The target was a DUF2237 domain-containing protein, or possibly one domain of it. Its site was mostly helical: Phe59, Lys62 and Val63, the stretch from Thr90 to Asp99, and the stretch from Ala115 to Glu124.

Target sequence: MPFHPDPKINGLNVLGEPLASCCFSPITGYFRNGFCHTATTDLGQHTVCAEMTSEFLNFSQKVGNDLITPLPEHGFPGLQPGDFWCLCVTRWVEAYQNDMAPRVKLQACHQAVLAYVPLDLLMEYAV

Starting antibody Fv: VH: EVQLVESGGVVVQPGGSLRLSCAASGFSISDYLMSWVRQAPGKGLEWVSLIYEGSSFIYYADSVKGRFTISRDNSKNSLYLQMSSLRAEDTALYYCASLYLTRGVGFGLIMGVWGKGTTVTVSS VL: DIQMTQSPSSLSASVGDRVTITCQASQVIYNFLNWYQQKPGKAPKLLIYDASTLQTGVPSRFSGSGSGTDFTFTISSLQPEDIATYYCQQAIKARTTFGPGTKVDIK

The two are predicted to dock like this:
């Protein structure tokens, strides 16, 4: 499948600074380029760079967002505690509402998150 | 037309059991969190229970935990509340509600569609 | 659980009056607060979500403001059809809770 970079690839993070990388091992992001970039085609808005925990991974699996099981045919390696991953913003909010939200790398969270989550709230979860 | 219709409310004795149903039409409940909310005569709204799309996660108010069981059957587009060990304070109008009716906002617990309610009276 | 309070418990006002209702949460809920209207004998109806966003089809005389723990609901010019009880609801936690309600009547 061809890669088509979005003009927003070099967007700003939630702090108003150039968006930093989230993780390359495992390689994350909607575009699998290590950044929480987004585009109009990214309906899930994979914009929250979050540090995986056992609690969150188990919760996420239970609510129908299985991040543990590898899907090699889709390039998804399965995640373990300590991995960083670009989560859908609504999945991070869901976790927060259930007291299961993982910490986030603010520099790597795309500014689009701020339409859903107040910066003050995100800062309480900063790595 | 988007609609929720509750049924099953009757007069029941203390200690009794009762099952409420809520049938959805005009939309599929499979994509929505569903909730029961009750209102005692002359009183305010009290959240009772919440169930996730796939029945994967369920919450109860402390006042009903251990006595009430929420369930859903997405193939029948229906929500249920099995009530047992009923008490006088369970007397109320019971509403069914669906969440996530409003698009384009953050993930919230927004009760956008409500049914008309079904009355449960617990009386000797 | 997060406790919600409302003030006043009831009020009476004339048609055309500005009506203000307040809601307080026992802990910070940011902007995750909804307002519902319940007319006598009817089911509740969502008016405002995320503290200040009007639901589609809701008249512009209704508004909401606030964040954190303190929230305000305003009817800019009370109409006869606004006779109802108004409830706030915290939407930050799955174990959601409602305020006790504010009954609004016409003088």
């Amino acid at each position: 499948m061809p890669f088509h970079p979005d003009p927003k690839i070099n967007g700003l993070n939630v702090l108003g600074e150039p968006l930093a990388s989230c993780c390359f091992s495992p390689i994350t992001g909607y575009f699998r380029n290590g950044f929480c970039h987004t585009a109009t085609t990214d309906l899930g808005q994979h914009t929250v760079c979050a540090e995986m925990t056992s609690e969150f991974l188990n919760f996420s699996q239970k609510v129908g967002n299985d991040l543990i099981t590898p899907l090699p045919e889709h390039g998804f390696p399965g995640l373990q505690p300590g991995d960083f991953w670009c989560l859908c913003v609504t999945r991070w909010v869901e976790a927060y509402q259930n007291d299961m939200a993982p910490r986030v790398k603010l520099q790597a969270c795309h500014q689009a998150v701020l339409a859903y989550v107040p910066l003050d709230l995100l800062m309480e979860y900063a790595v | 037309e988007v609609q929720l219709v509750e049924s099953g409310g009757v007069v029941v004795q203390p200690g009794g059991s009762l099952r409420l149903s809520c049938a959805a039409s005009g939309f599929s409940i499979s994509d929505y969190l569903m909730s029961w909310v009750r209102q005692a005569p002359g009183k305010g709204l009290e959240w009772v229970s919440l169930i996730y799309e796939g029945s994967s996660f369920i919450y109860y108010a402390d006042s009903v935990k251990g006595r009430f069981t929420i369930s859903r059957d997405n193939s029948k587009n229906s929500l249920y509340l099995q009530m047992s060990s009923l008490r006088a304070e369970d007397t109320a109008l019971y509403y069914c509600a669906s969440l996530y009716l409003t698009r384009g906002v953050g993930f919230g617990l927004i009760m956008g569609v409500w049914g008309k309610g079904t009355t449960v009276t617990v009386s000797s | 659980d997060i406790q919600m309070t409302q003030s006043p418990s009831s009020l009476s006002a004339s048609v055309g009056d500005r009506v203000t209702i307040t809601c307080q949460a026992s802990q910070v809920i940011y902007n995750f607060l909804n307002w519902y209207q319940q007319k006598p004998g009817k089911a509740p109806k969502l008016l405002i979500y995320d503290a200040s966003t009007l639901q589609t089809g809701v008249p512009s005389r209704f508004s909401g403001s606030g964040s954190g723990t303190d929230f305000t609901f305003t009817i800019s010019s009370l109409q006869p059809e606004d006779i109802a009880t108004y409830y706030c609801q915290q939407a930050i936690k799955a174990r959601t809770t409602f305020g006790p309600g504010t009954k609004v009547d016409i003088k």

All structures and binding changes here were computed predictions, not laboratory observations. H: and L: mark the antibody's heavy and light chains, each numbered sequentially, and unprefixed residues belong to the target. Each candidate was made from the baseline, the best design up to that point.

## Candidate 1

L:phenylalanine 32, in CDR-L1, was changed to tyrosine. The phenylalanine had grazed Pro118 and Leu121. Of the two designs, the better predicted binder was the baseline, which was kept. The variant had no reliable pose, so its contacts could not be read. The added hydroxyl may have been poorly accommodated beside these nonpolar residues.

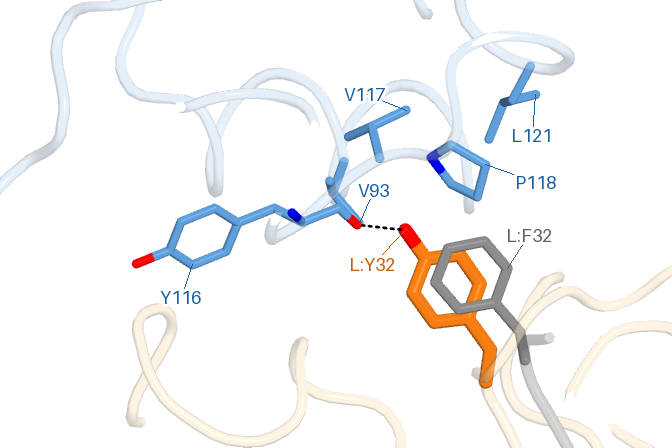
L:Phe32 to tyrosine near Val93, Pro118 and Leu121, with the old side chain gray, the new one orange and target residues blue. Here and below, any dashes link polar atoms that lie close in one sampled model; the text follows the consensus of the predictions, so the two can differ.

## Candidate 2

H:valine 105 to lysine, in CDR-H3, was combined with L:phenylalanine 32 to tryptophan. The valine had brushed Tyr116, and the phenylalanine Pro118 and Leu121. The pair strengthened the predicted interaction and was carried forward.

L:Trp32 packed against Val93 and Tyr96, while H:Lys105 made no lasting contact. H:Tyr52 gained packing on Asn98, and H:Phe107 lost its backbone hydrogen bond to Gln97. Tryptophan plausibly offered a broader ring surface without tyrosine's hydroxyl, but neither substitution was tested alone.

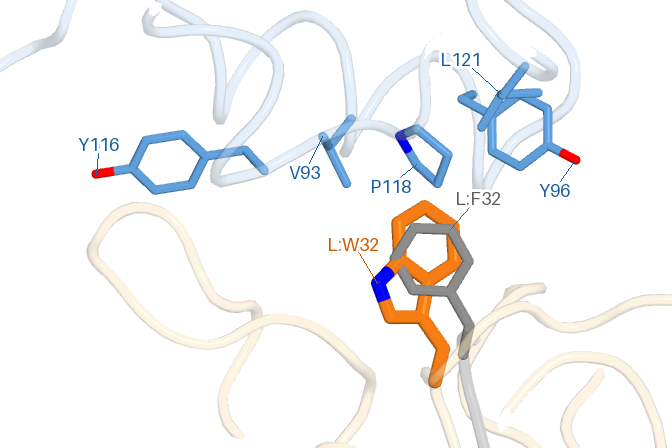
L:Phe32 to tryptophan, with Val93, Tyr96, Tyr116, Pro118 and Leu121.

## Candidate 3

H:phenylalanine 107 went to valine, and L:tryptophan 32 back to phenylalanine. The heavy-chain ring had rested on Thr90, Val93 and Tyr116, the tryptophan on Val93 and Tyr96. In this variant, modelled binding was far weaker than in the baseline, and no dependable pose emerged. Shrinking both side chains probably left the hydrophobic surface around Val93 poorly covered.

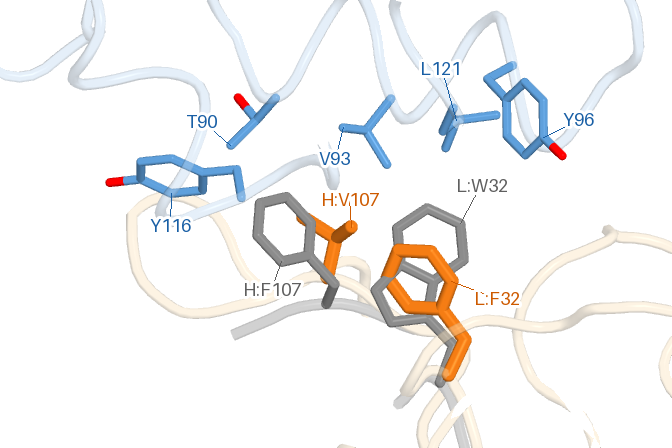
H:Phe107 to valine and L:Trp32 to phenylalanine, with Thr90, Val93, Tyr96 and Tyr116.

## Candidate 4

H:threonine 102, a CDR-H3 residue in slight contact with Thr90, became valine. This made predicted binding weaker, and it was dropped.

The valine touched Thr90 just as lightly, but other contacts went: H:Ser56's hydrogen bond to the Lys62 backbone, H:Phe107's packing on Val93 and L:Lys93's on Gln97. Since the two side chains are similar in shape, the threonine hydroxyl may have helped position the loop.

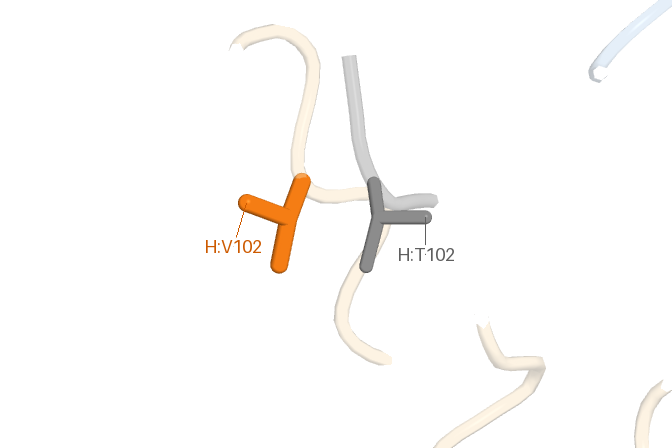
H:Thr102 to valine, with no target residue near enough to draw.

## Candidate 5

The substitutions were H:glycine 54 to aspartate and H:phenylalanine 57 to valine in CDR-H2, and L:alanine 91 to glycine in CDR-L3. The glycine had no steady contact, the phenylalanine lay against Phe59, Lys62 and Val63, and the alanine's backbone hydrogen-bonded to Gln97. This set outperformed the baseline in predicted binding and replaced it.

H:Asp54 made no steady contact either, H:Val57 only skimmed the old patch and Asn98, and L:Gly91 only skimmed Gln97. H:Ser56 now bonded to Lys62 through its own backbone, and H:Tyr52 lost its packing on Asn98. These lighter contacts did not explain the gain, and no single substitution could be credited.

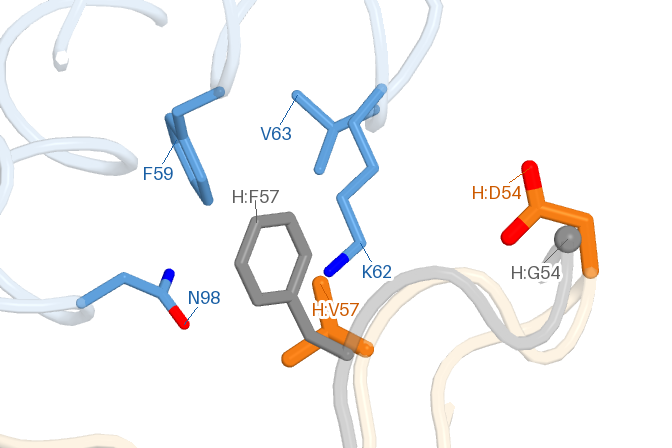
H:Phe57 to valine and H:Gly54 to aspartate, with Phe59, Lys62, Val63 and Asn98.

## Candidate 6

L:tyrosine 30 to aspartate was paired with L:glycine 91 to glutamate. The tyrosine had packed on Pro118 and Leu121, and the glycine had grazed Gln97. Between baseline and variant, the baseline was by far the better predicted binder. The variant could not be placed with confidence. Aspartate removed a ring and put negative charge near Asp120 and Glu124, a likely mismatch, and glutamate may have crowded Gln97.

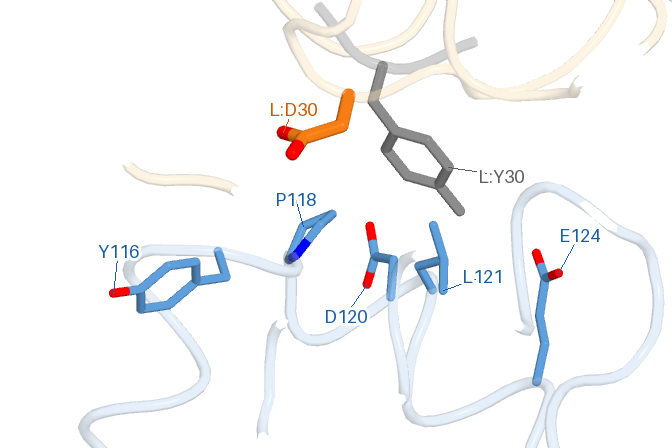
L:Tyr30 to aspartate, with Pro118, Asp120, Leu121 and Glu124.

## Candidate 7

H:tyrosine 52 became phenylalanine, and H:leucine 109 became lysine. The tyrosine had packed on Val63 and hydrogen-bonded to Asn98, while the leucine had only brushed Gln97. The pair greatly weakened the predicted interaction and left the pose uncertain, so the baseline stood. Phenylalanine lacks the hydroxyl for the Asn98 bond, though the new charge in CDR-H3 could equally have been responsible.

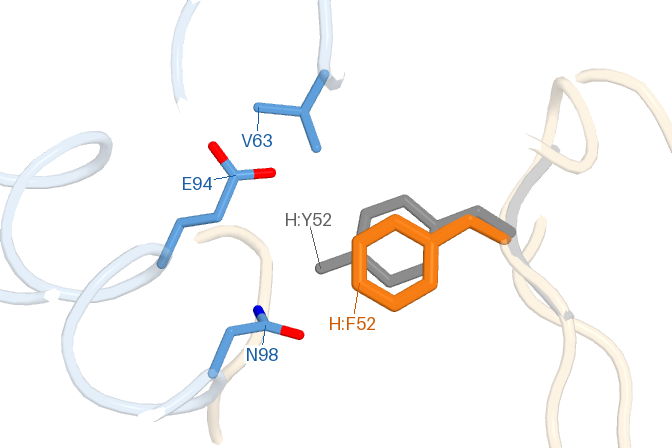
H:Tyr52 to phenylalanine, overlaid on the baseline pose with Val63, Glu94 and Asn98.

## Candidate 8

This candidate carried H:valine 57 to isoleucine, H:tyrosine 59 to phenylalanine and L:glycine 91 to threonine. The valine had skimmed Phe59, Lys62, Val63 and Asn98, the tyrosine had hydrogen-bonded to Asn98, and the glycine had grazed Gln97. Computed binding was much weaker in the variant, which was set aside.

H:Ile57 packed on Phe59, Lys62 and Val63, and the L:Thr91 backbone bonded to Gln97. However, H:Phe59 merely rested on Asn98, and L:Lys93 lost its packing on Gln97. The missing hydroxyl or the bulk at L:91 may have outweighed the added contacts.

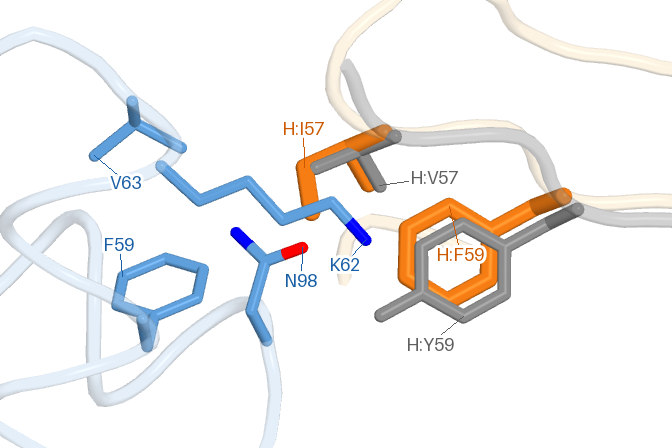
H:Val57 to isoleucine and H:Tyr59 to phenylalanine, with Phe59, Lys62, Val63 and Asn98.

## Candidate 9

H:arginine 103, a CDR-H3 residue with no steady target contact, was changed to threonine. That made predicted binding weaker, and the arginine stayed. The threonine made no lasting contact either, so the contacts offered no explanation.

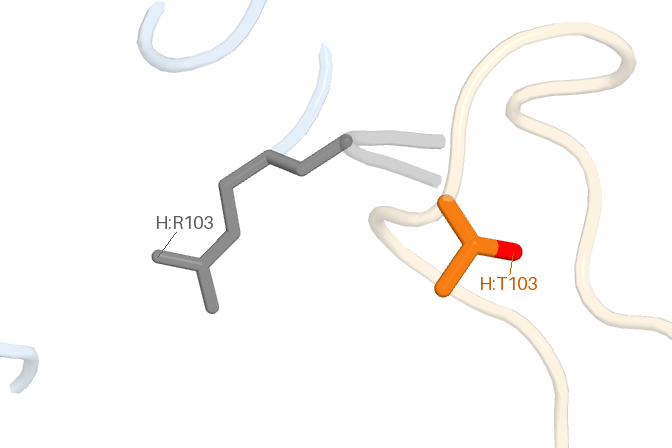
H:Arg103 to threonine, with the baseline overlaid on the new pose and no target residue near enough to draw.

## Candidate 10

H:serine 56 went to valine, L:tyrosine 30 to asparagine and L:glycine 91 to arginine. The serine had packed on Lys62 and bonded to it through its backbone, the tyrosine had covered Pro118 and Leu121, and the glycine had grazed Gln97. The set fell far below the baseline in predicted binding and gave no trustworthy pose. As in candidate 6, losing the L:30 ring and enlarging L:91 were plausible causes, inseparable here from the serine change.

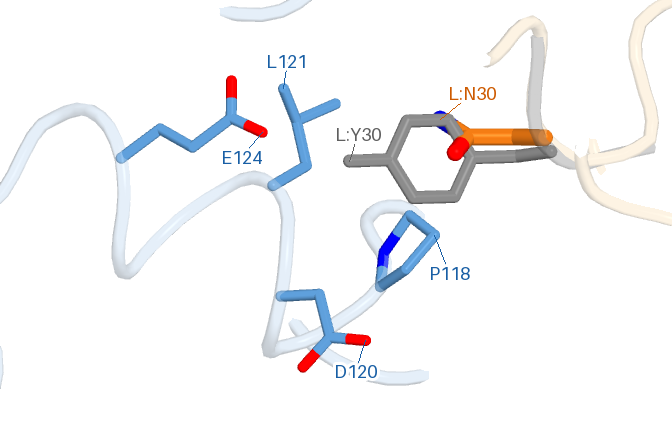
L:Tyr30 to asparagine, overlaid on the baseline pose with Pro118, Asp120, Leu121 and Glu124.

## Candidate 11

The substitutions were H:leucine 101 to lysine, L:lysine 93 to leucine and L:alanine 94 to arginine. H:Leu101 had brushed Glu94 and Gln97. L:Lys93 had packed on Tyr96 and Gln97, hydrogen-bonded to the Tyr96 backbone and formed a salt bridge with Asp99. L:Ala94 had bonded to Gln97 backbone to backbone.

Of the two designs, the baseline was much the stronger predicted binder, and the variant's pose was unresolved. Leucine cannot form the salt bridge, and arginine may have disturbed the close backbone pairing.

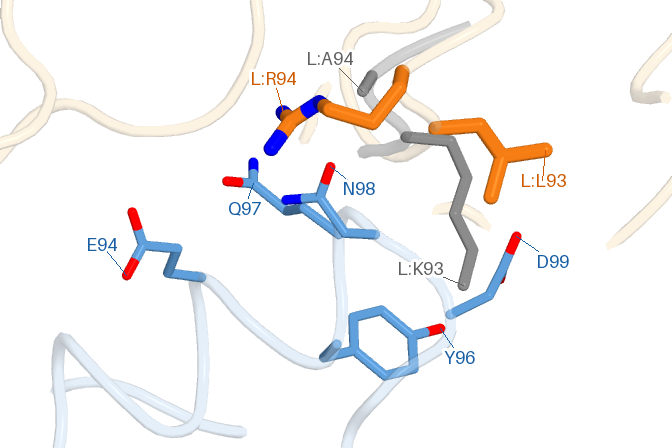
L:Lys93 to leucine and L:Ala94 to arginine, overlaid on the baseline pose with Tyr96, Gln97, Asn98 and Asp99.

## Candidate 12

H:phenylalanine 107 became tryptophan, L:glycine 91 leucine and L:isoleucine 92 tryptophan. The phenylalanine had packed on Tyr116 and the isoleucine on Tyr96, while the glycine had skimmed Gln97. Together they sharply weakened the modelled interaction, and the baseline held. No reliable pose was found. Every substitution added bulk, which suggested overcrowding.

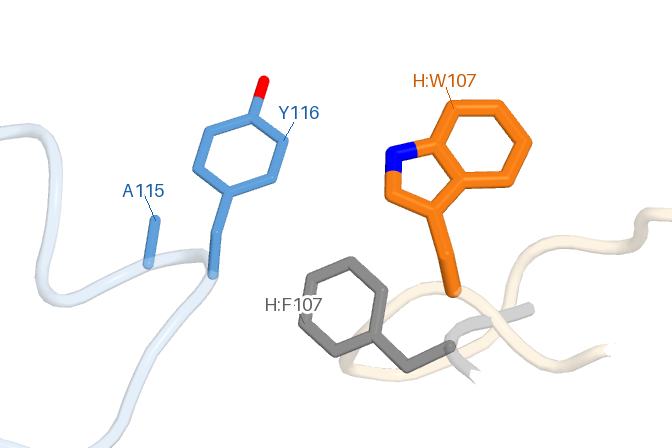
H:Phe107 to tryptophan, overlaid on the baseline pose with Ala115 and Tyr116.

## Candidate 13

H:arginine 103, still without steady contact, was changed to proline. Predicted binding was weaker in the variant, so it was not kept. Proline likewise formed no steady contact. Both replacements here removed a positive charge, so the arginine may have acted at a distance on this acidic target, or helped shape the loop.

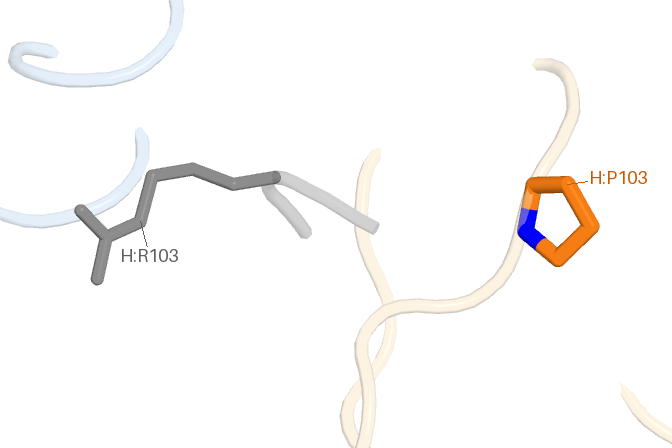
H:Arg103 to proline, with the baseline overlaid on the new pose and no target residue near enough to draw.

## Candidate 14

H:leucine 33, in CDR-H1, went to lysine. The leucine had no steady target contact. The substitution made predicted binding stronger and entered the baseline.

The lysine had no steady contact either. Elsewhere, H:Lys105 gained packing on Ala115 and H:Phe107 on Thr90, while H:Ser56 lost its backbone bond to Lys62. The benefit was presumably indirect, through a resettled CDR-H3 or the added positive charge.

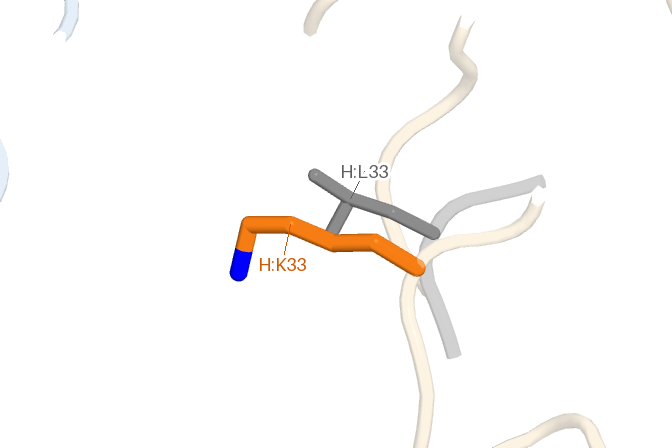
H:Leu33 to lysine, with no target residue near enough to draw.

## Candidate 15

H:lysine 105 returned to valine, and L:isoleucine 92 became aspartate. They had packed on Ala115 and Tyr96, respectively. The pair underperformed the baseline in predicted binding and was dropped.

H:Val105 made no steady contact, while L:Asp92 kept the Tyr96 packing and added a hydrogen bond to it. H:Tyr52 gained packing on Glu94 and H:Ser56 regained its Lys62 bond, but L:Tyr30 lost a hydrogen bond to Glu124. Both substitutions made the antibody more negative, which may have cost more than the new contacts returned.

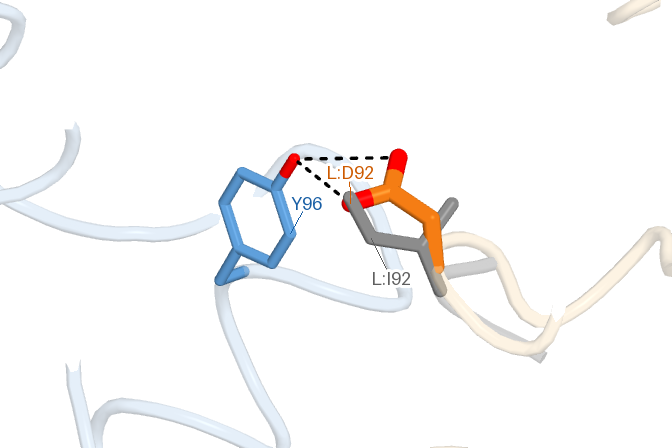
L:Ile92 to aspartate, beside Tyr96.

## Candidate 16

H:tyrosine 52 to tryptophan was combined with L:isoleucine 92 to threonine. The tyrosine had packed on Val63 and hydrogen-bonded to Glu94 and Asn98, and the isoleucine had packed on Tyr96. The baseline was the better predicted binder by a wide margin and remained in place.

H:Trp52 packed on Val63 and Asn98 without those hydrogen bonds, and L:Thr92 still lay against Tyr96. H:Lys105 lost its packing on Ala115, and L:Lys93 its packing on Gln97. Together with candidate 7, this suggested a need for the H:Tyr52 hydroxyl, though neither candidate isolated it.

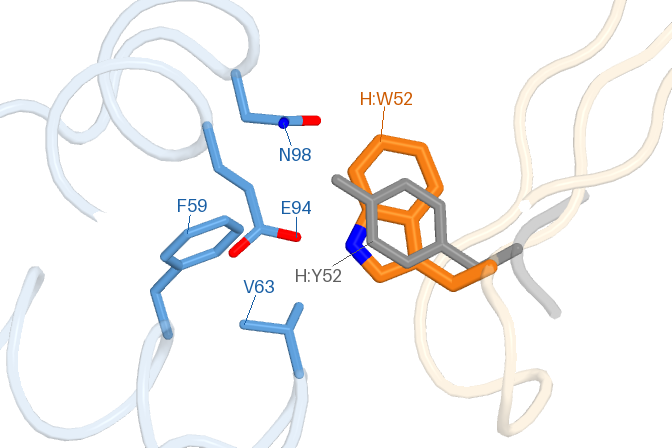
H:Tyr52 to tryptophan, with Phe59, Val63, Glu94 and Asn98.

## The resulting design

Candidate 14 was the best overall, with a confidently modelled interface and far stronger predicted binding than the start. It carried H:Lys33, H:Asp54, H:Val57, H:Lys105, L:Trp32 and L:Gly91.

Final sequence: VH: EVQLVESGGVVVQPGGSLRLSCAASGFSISDYKMSWVRQAPGKGLEWVSLIYEDSSVIYYADSVKGRFTISRDNSKNSLYLQMSSLRAEDTALYYCASLYLTRGKGFGLIMGVWGKGTTVTVSS VL: DIQMTQSPSSLSASVGDRVTITCQASQVIYNWLNWYQQKPGKAPKLLIYDASTLQTGVPSRFSGSGSGTDFTFTISSLQPEDIATYYCQQGIKARTTFGPGTKVDIK

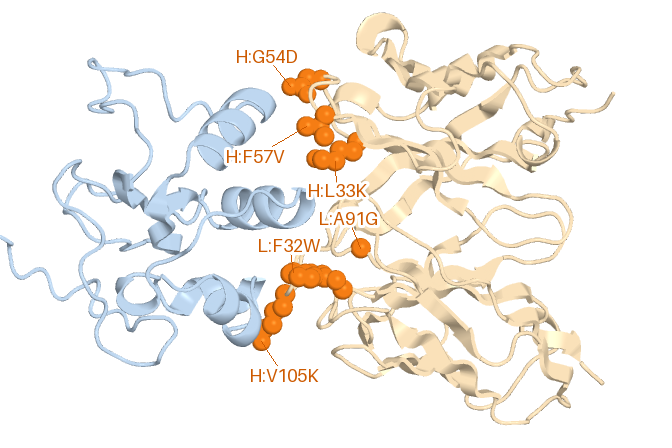
The whole final complex, with the target pale blue, the antibody pale orange and side chains differing from the start as orange spheres.

The predictions favored aromatic cover for the target's nonpolar surface: H:Phe107 on Thr90, Val93 and Tyr116, L:Trp32 on Tyr96 and Leu121, and L:Tyr30 on Pro118 and Leu121, with its hydroxyl reaching Glu124. Nonpolar L:Ile92 added packing on Tyr96. On the polar side they favored tyrosines at H:52 and H:59 for hydrogen bonds to Asn98, with H:52 also reaching Glu94. They also favored lysine at L:93 opposite Asp99, and a small L:Ala94 whose backbone paired with Gln97. At the margins, lysine at H:33, threonine at H:102 and arginine at H:103 were preferred despite little direct contact.

The predictions disfavored bulk at L:91, loss of the tyrosine hydroxyls, small polar residues at L:30, and shrinking or enlarging H:Phe107. Those warnings all came from combined substitutions, so each was less certain than the preferences at H:33, H:102 and H:103, which were tested singly.